Antibody mutations at the surface of a Rieske domain

The surface our antibody covered was a patch of loops and short strands, with exposed aromatic rings flanked by charged side chains. It belonged to a Rieske 2Fe-2S domain-containing protein from an Acidobacteriota bacterium. Every structure here was computed, and every verdict on binding came from a predicted interface, with nothing measured.

The target: MSDKRLYKIATKDEIKPGSGKSVNVGRDTIAIFNFDGEFYALDDLCPHRGAPLCEGFLDAGKVFCPWHCFDFNLKTGESETIPSMRVQAYELKIDGDDIYLLY

The starting antibody Fv: VH: QVQLVQSGAEVKKPGSSVKVSCKASGGFFDDDTISWVRQAPGQGLEWMGWIHPEYSYTNYAQKFQGRVIITADESSNTAYMELNSLKSEDTAVYYCAKHMLVEDPDSPVRRISALDIWGQGTMVTVSS VL: DIVLTQTPLSLPVSLGDQASISCRSSQSVADYEKYIQLHWYLQKPGQSPKLLIYKISNRFSGVPDRFSGSGSGTDFTLKISRVEAEDLGVYFCSQFFIPFDMTFGAGTKLELK

Co-folded model of the target and the binder:
């Protein structure tokens, strides 16, 4: 069984719709996205060359890497166009305006 | 300095296909994103699509979806554009061009941007 | 589809004149500040296009300071403070909507009177 804990990582106001923000939790850098008022969390580093996904473009439930436009599903972290490419997705808990990462 | 050298001019019949090559030299082909842009005689520029060669990751303009196939061969640093079902209105000069990466003004994040290096162009003539 | 409208389509000048070229976009850059970029290219007779200005106002390497770009929203302008013979050619504005689409204006031909 996993021994995950909740970490407060942001408030809703810190992340505008259509944008993302990176936070450090443990040894990981994690991107938190606001897409159409829903929040998602992925590893921040694009597996191709390490570009920051928090700066990527959000569309159709995906984030697109700012350097080379590789796509990653916000829910699953999987790339539709490059099936071997994926990032870790994380669960979030929302309590009022506070965003918690299950890590 | 990166240079893009394209294959020579071609004359084609309607209904056939053409495949134009674009060889990169003096730079990092694997990290580049290459676009294809065409120009009919006396006309403006029309974007066809791009490829990131390392994973053959492509995106096509809606107008060309289903007719264009953009590929790359990393071992020869060459990108290719194939246009199928040619019509007389496909007569044009076809260019390959490389995207630059540019920093955002308020952060060290780089982002894909304008076409800074262009091939010399390949004239494709479609006539009966 | 994003439409870029350039005016004028032909701009006759004398050497030393100031020239001004307009580009109007059907899609506001302000809506997607990081993901919609506006650029200018120059195509001299018999040559491939060359990058002139990227992201509205940034001169590409080697571009003389007599070229300047400005604008916001839907309206953008390229100015040449003193036209020289090597500036003659066709100027294209372009809008790059990262990652999906790139559009060009119809071009403005800068030519001698």
């Amino acid at each position: 069984m996993s021994d995950k804990r909740l970490y407060k990582i942001a408030t809703k106001d810190e992340i505008k719709p259509g944008s993302g923000k990176s936070v450090n939790v443990g040894r990981d850098t994690i991107a938190i996205f606001n897409f159409d008022g829903e929040f998602y969390a992925l590893d921040d580093l694009c597996p191709h060359r390490g570009a920051p996904l928090c700066e990527g473009f959000l569309d159709a439930g995906k984030v697109f890497c700012p350097w080379h436009c590789f796509d990653f599903n916000l829910k699953t972290g999987e790339s539709e166009t490059i099936p071997s490419m994926r990032v870790q997705a994380y669960e979030l808990k929302i309590d009022g305006d506070d965003i918690y990462l299950l890590y | 300095q990166v240079q893009l050298v394209q294959s020579g001019a071609e004359v084609k019949k309607p209904g056939s296909s053409v495949k134009v090559s674009c060889k990169a030299s003096g730079g990092f082909f694997d990290d580049d994103t290459i676009s294809w842009v065409r120009q009919a005689p006396g006309q403006g520029l029309e974007w066809m699509g791009w490829i990131h060669p390392e994973y053959s990751y492509t995106n096509y303009a809606q107008k060309f979806q289903g007719r264009v196939i953009i590929t790359a061969d990393e071992s020869s640093n060459t990108a290719y554009m194939e246009l199928n079902s040619l019509k007389s209105e496909d007569t044009a000069v076809y260019y390959c061009a490389k995207h630059m990466l540019v920093e955002d003004p308020d952060s060290p994040v780089r982002r894909i941007s304008a076409l800074d290096i262009w091939g010399q162009g390949t004239m494709v003539t479609v006539s009966s | 589809d994003i439409v870029l409208t350039q005016t004028p389509l032909s701009l006759p000048v004398s050497l030393g004149d100031q020239a001004s070229i307009s580009c109007r976009s059907s899609q506001s850059v302000a809506d997607y500040e990081k993901y919609i970029q506006l650029h200018w290219y120059l195509q001299k007779p018999g040559q491939s296009p060359k990058l002139l200005i990227y992201k509205i106002s940034n001169r590409f390497s080697g571009v003389p300071d007599r070229f300047s770009g400005s604008g916001s929203g839907t309206d953008f302008t390229l100015k040449i403070s003193r036209v020289e013979a090597e500036d003659l050619g066709v100027y294209f504005c372009s809008q790059f909507f990262i990652p999906f689409d790139m559009t060009f204006g119809a071009g403005t031909k800068l030519e001698l009177k």

Numbering ran sequentially along each chain. Heavy-chain loops covered the target's His48, Arg49, Trp67 and Phe70, the light chain gathered around its Phe57, and both reached its Glu55. Each mutant was compared with the best design so far, the incumbent.

1. Carrying heavy-chain aspartate 31 to valine and tyrosine 57 to aspartate, the binder was predicted to attach far less firmly. Asp31 had formed a salt bridge with target Arg49, while Tyr57 had lain against target Phe70 and Ile82. No reliable pose emerged, so the new contacts were unknown.

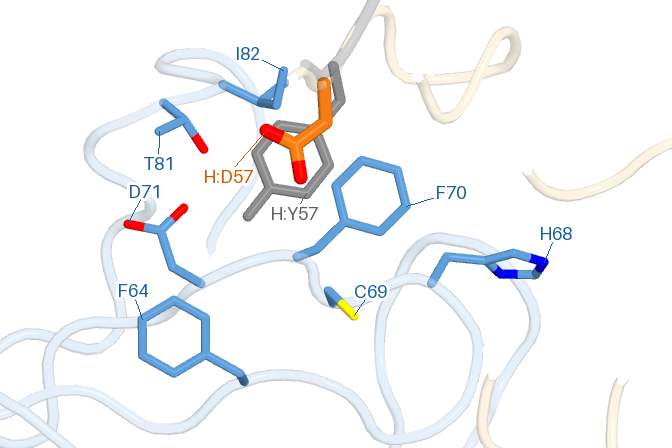
Heavy-chain tyrosine 57 to aspartate, overlaid on the earlier pose near target Phe70 and Ile82, with the old side chain gray, the new orange and the target blue. Each close-up shows one of several predicted models, with close polar atoms joined by dashes; the text follows the consensus of the predictions, so the two can differ.

2. Heavy-chain aspartate 31 to threonine, tryptophan 50 to methionine and tyrosine 57 to asparagine, with light-chain tyrosine 35 to asparagine: predicted binding fell steeply. The rings had covered target Cys69, Phe70 and Phe57. Losing so much aromatic surface perhaps explained why the mutant could not be placed with confidence.

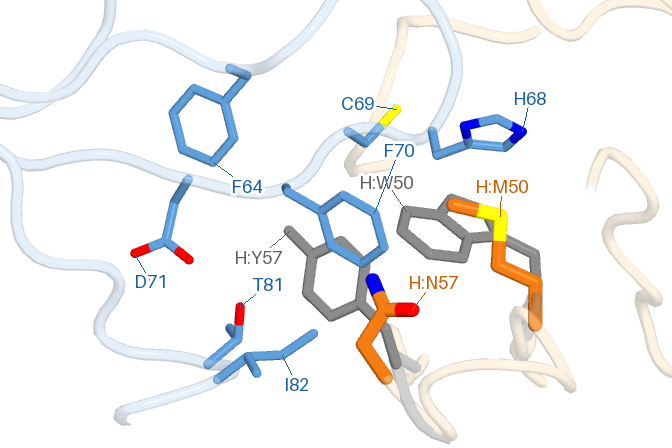
Heavy-chain tyrosine 57 to asparagine and tryptophan 50 to methionine, near target Cys69 and Phe70.

3. Heavy-chain leucine 101 to histidine, proline 108 to glycine and isoleucine 112 to leucine, with light-chain tyrosine 35 to phenylalanine, strengthened predicted binding. His101 kept leucine's contact with target Trp67 and added a hydrogen bond to its backbone, something leucine's side chain could not offer. Leu112 preserved a backbone bond to target Pro66, and Gly108 made no lasting contact. Phe35 gave up a hydrogen bond to target Gly56 but still lay against Phe57. All four went forward, their credit shared.

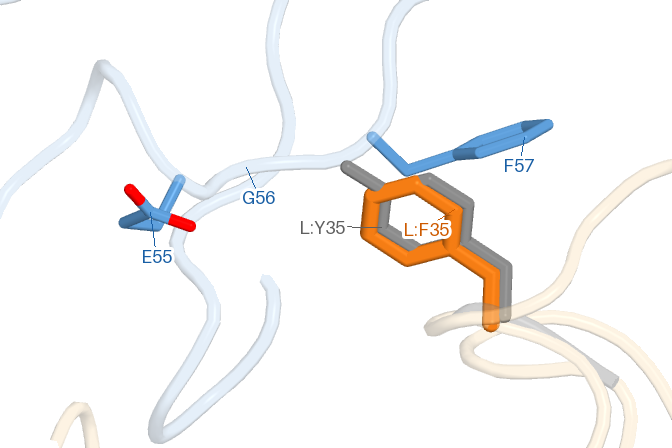
Light-chain tyrosine 35 to phenylalanine, beside target Gly56 and Phe57.

4. With heavy-chain tyrosine 55 to phenylalanine, tyrosine 57 to alanine, histidine 101 to asparagine and aspartate 104 to serine, the binder was expected to hold less firmly. Phe55 kept its neighbours, but Ala57 no longer reached target Cys69 or Thr81, and Asn101 bonded to target Trp67 without packing against it. Lost packing may have outweighed removing a negative charge near target Glu55.

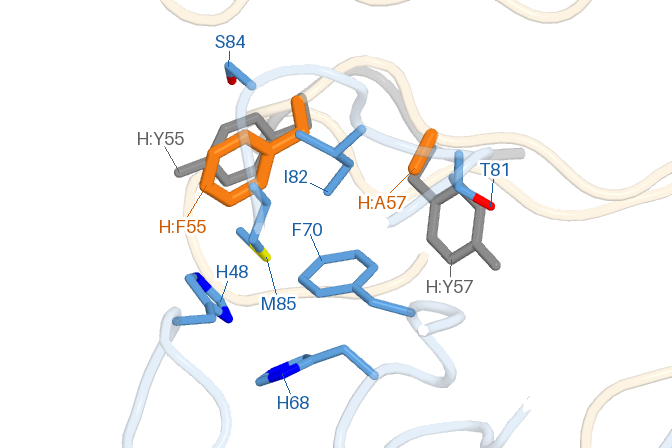
Heavy-chain tyrosine 55 to phenylalanine and tyrosine 57 to alanine, near target His48, Phe70 and Ile82.

5. Heavy-chain aspartate 31 to proline and tyrosine 55 to serine, with light-chain tyrosine 32 to phenylalanine and isoleucine 98 to threonine: predicted binding went down. Pro31 lost the backbone bond to target His68. Tyr55 had nestled among target His48, Phe70, Ile82 and Met85, whereas little serine reached only Phe70. The light-chain contacts were unchanged, which cast suspicion on the heavy chain.

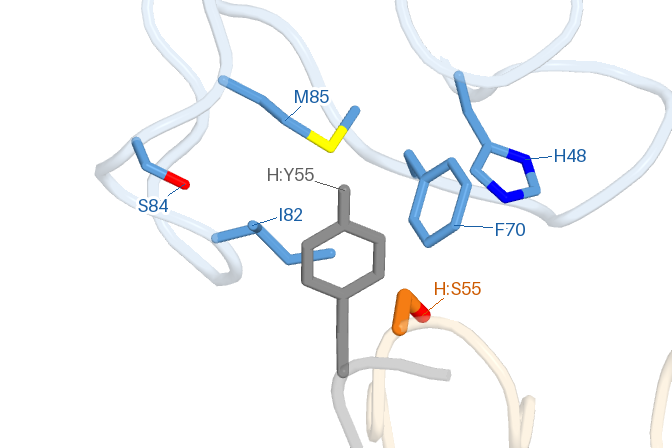
Heavy-chain tyrosine 55 to serine, among target His48, Phe70, Ile82 and Met85.

6. Heavy-chain tyrosine 57 to threonine and light-chain phenylalanine 100 to tryptophan weakened predicted binding. Thr57 still touched target Phe70, Thr81 and Ile82, but not Cys69. Trp100 met the same target residues as before, Phe57, Asp59 and Phe64. Either the shorter side chain or the bulkier ring could have been responsible.

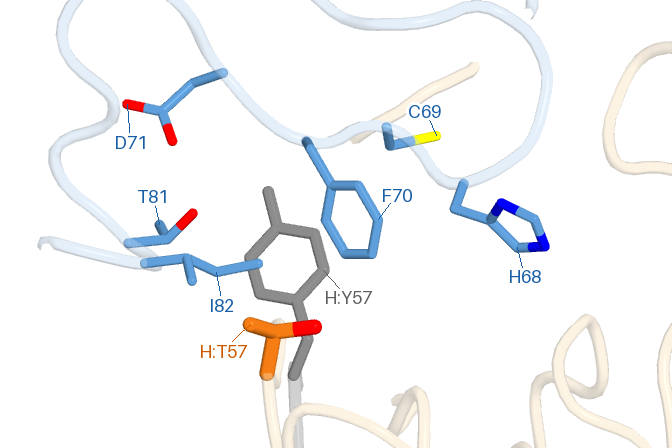
Heavy-chain tyrosine 57 to threonine, near target Cys69, Phe70 and Thr81.

7. Carrying heavy-chain threonine 33 to tryptophan and aspartate 104 to asparagine, plus light-chain tyrosine 32 and phenylalanine 100 both to valine, the binder was predicted to attach much less firmly. Its placement was uncertain. The valines removed rings from around target Phe57, and tryptophan may have crowded a spot where threonine had only grazed target His68.

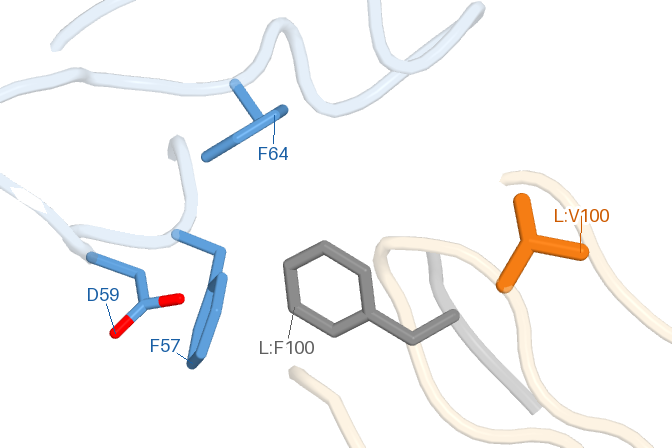
Light-chain phenylalanine 100 to valine, near target Phe57, Asp59 and Phe64.

8. Heavy-chain tyrosine 57 to leucine and arginine 111 to glutamate: predicted binding dropped far below the incumbent's, without a trustworthy pose. Arg111 had held target Glu55 by a salt bridge and a hydrogen bond to its backbone. Glutamate would have set acid against acid, a plausible penalty, although Tyr57's ring was gone too.

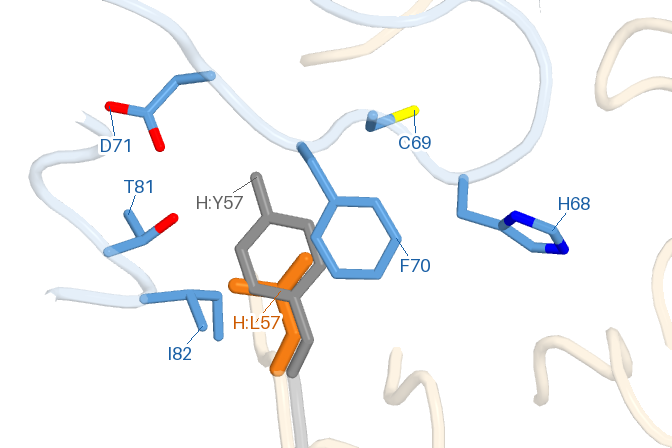
Heavy-chain tyrosine 57 to leucine, near target Phe70, Thr81 and Ile82.

9. Heavy-chain arginine 110 to glutamate and light-chain aspartate 31 to glutamate left predicted binding about unchanged. Glu110 lay against target Trp67, as arginine had, and bonded to it through the backbone, suggesting that charge mattered little here. Light-chain Glu31 stayed clear of the target, and heavy-chain Asp30 lost its salt bridge to target Arg49. The incumbent stayed.

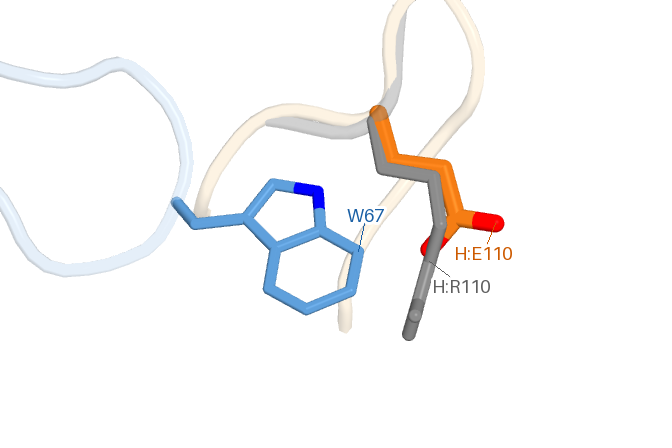
Heavy-chain arginine 110 to glutamate, beside target Trp67.

10. With heavy-chain arginine 111 to threonine and leucine 112 to phenylalanine, the binder was expected to grip far less firmly, and no convincing complex emerged. Threonine lacked arginine's reach and charge for target Glu55, while phenylalanine might have disturbed the backbone pairing with target Pro66.

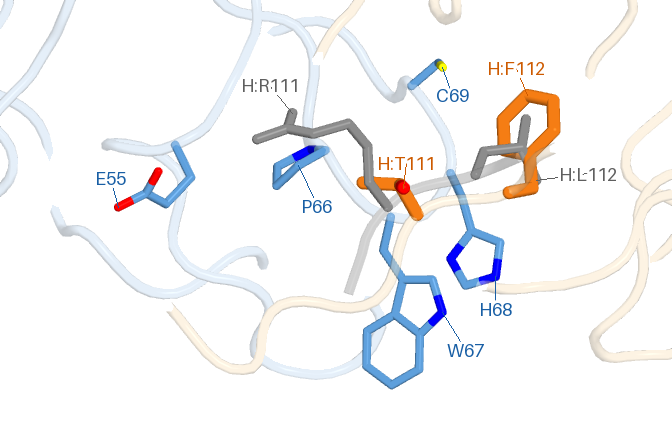
Heavy-chain arginine 111 to threonine and leucine 112 to phenylalanine, near target Glu55 and Pro66.

11. Heavy-chain tyrosine 57 to lysine and light-chain isoleucine 98 to proline: predicted binding went up. Lys57 gave up target Cys69 and Ile82, but stayed against Phe70 and hydrogen-bonded to Thr81. A long hydrocarbon stem with a polar tip plausibly suited that spot. Pro98 merely brushed target Cys69, though it may have stiffened its loop, and heavy-chain Glu54 gained packing against target His48. Both mutations were kept.

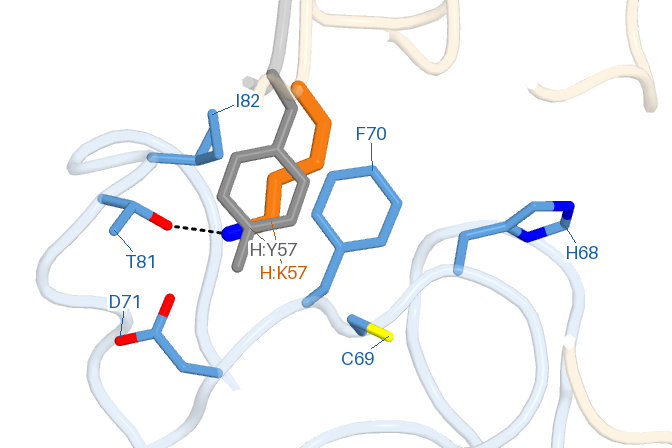
Heavy-chain tyrosine 57 to lysine, near target Phe70 and Thr81.

12. Heavy-chain aspartate 31 to proline and light-chain phenylalanine 35 to tyrosine weakened predicted binding. Pro31 forfeited aspartate's hydrogen bonds to target His68, a likely cost, and only skimmed Arg49. The restored Tyr35 packed as phenylalanine had, without recovering its bond to target Gly56, and light-chain Tyr32 lost touch with target Phe57.

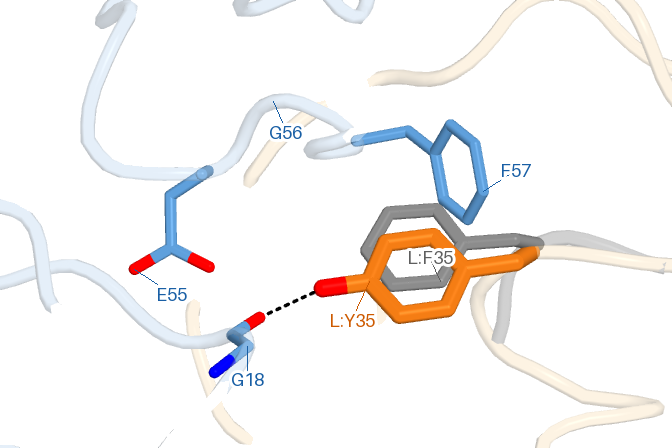
Light-chain phenylalanine 35 to tyrosine, beside target Gly56 and Phe57.

13. Carrying heavy-chain proline 105 to aspartate and light-chain aspartate 31 to glutamate, the binder was predicted to attach more firmly. Neither position touched the target steadily, before or after. Heavy-chain Ser107 now rested on target Glu55, but nearby Asp106 brought a like charge close and Arg111 lost its salt bridge. The contacts did not explain the gain. This mutant became the incumbent.

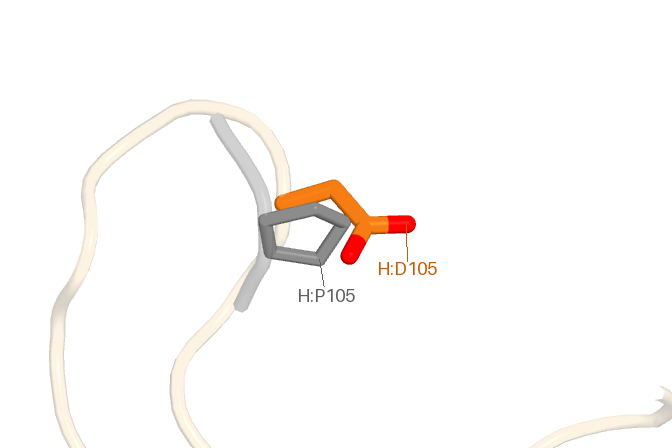
Heavy-chain proline 105 to aspartate, with no target residue close enough to draw.

14. Heavy-chain tryptophan 50 to asparagine and tyrosine 55 to glutamate, with light-chain tyrosine 32 to lysine and phenylalanine 35 to leucine: predicted binding fell sharply, and the pose was unresolved. Rings vanished from beside target Cys69, Phe70 and Phe57, and the new heavy-chain glutamate probably suited its largely hydrophobic surroundings poorly.

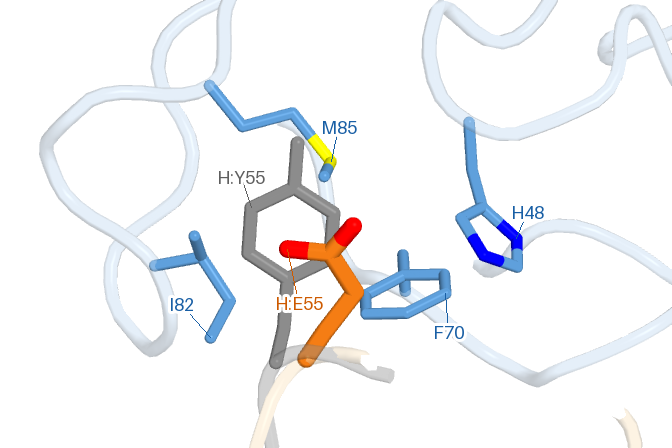
Heavy-chain tyrosine 55 to glutamate, among target His48, Phe70, Ile82 and Met85.

15. Light-chain valine 29 to leucine and methionine 102 to leucine left predicted binding essentially level. Both were conservative swaps without lasting target contact. Heavy-chain Asp30 gained a backbone bond to target Arg49, but the incumbent remained.

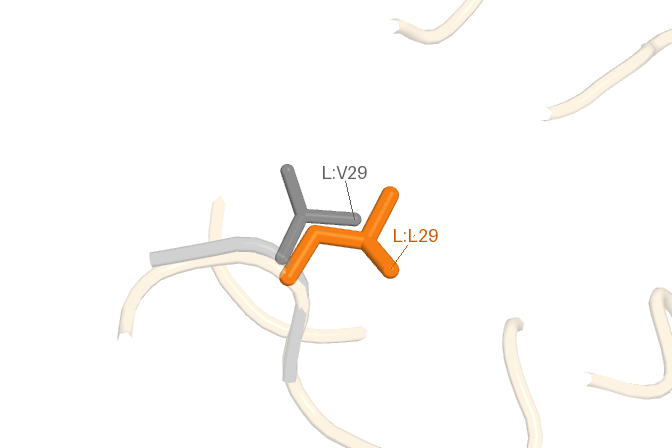
Light-chain valine 29 to leucine, with no target residue near enough to show.

16. With heavy-chain aspartate 31 to threonine, glutamate 54 to isoleucine, tyrosine 55 to valine and serine 107 to aspartate, the binder was expected to hold far less firmly. Thr31 retained only the backbone bond to target His68. Ile54 abandoned target His48 and the salt bridge to Arg49, Val55 lost target His48 and Met85, and Asp107 put a negative charge beside target Glu55. Neighbouring heavy-chain His52 also lost its hydrogen bond to His48, so that whole corner seemed to loosen.

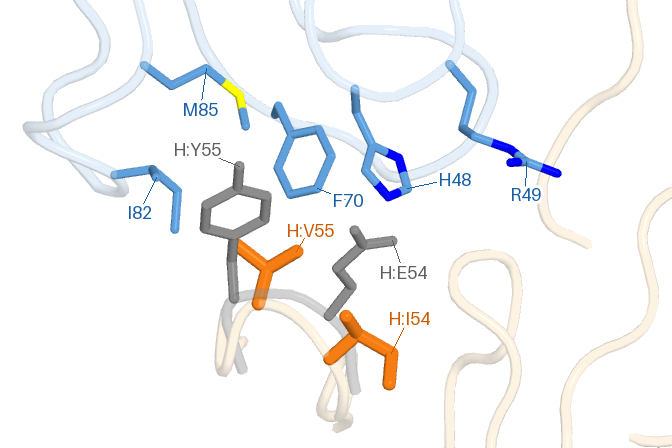
Heavy-chain tyrosine 55 to valine and glutamate 54 to isoleucine, near target His48, Arg49 and Phe70.

The best design was therefore mutant 13, which also inherited the mutations of mutants 3 and 11. It was predicted to bind far better than the start, with a confidently modelled interface.

Its sequence: VH: QVQLVQSGAEVKKPGSSVKVSCKASGGFFDDDTISWVRQAPGQGLEWMGWIHPEYSKTNYAQKFQGRVIITADESSNTAYMELNSLKSEDTAVYYCAKHMHVEDDDSGVRRLSALDIWGQGTMVTVSS VL: DIVLTQTPLSLPVSLGDQASISCRSSQSVAEYEKFIQLHWYLQKPGQSPKLLIYKISNRFSGVPDRFSGSGSGTDFTLKISRVEAEDLGVYFCSQFFPPFDMTFGAGTKLELK

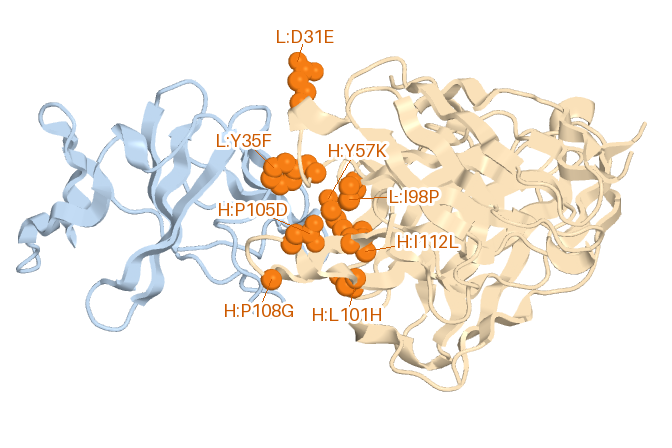
The final complex, with the target pale blue, the binder pale orange and side chains that differ from the start as orange spheres.

So what did this target want? Mutations always came in groups, so the lessons were inferences. The predictions favored aromatic cover: light-chain Tyr32, Phe35, Phe97 and Phe100 around target Phe57, heavy-chain Trp50 on target Cys69, and heavy-chain Tyr55 among target His48, Phe70, Ile82 and Met85. Against target Phe70, heavy-chain position 57 did best with a long side chain, tyrosine or lysine.

They also favored matched polar partners. Heavy-chain Asp30 and Glu54 answered target Arg49, heavy-chain Asp31 and His52 bonded to the target's histidines, and heavy-chain His101 both packed and bonded at target Trp67. Target Glu55 was served by light-chain Lys34 and heavy-chain Arg111, while heavy-chain Leu112 paired its backbone with target Pro66. The things to avoid were stripping several rings at once, shrinking heavy-chain Tyr55, and replacing heavy-chain Asp31, Glu54 or Arg111.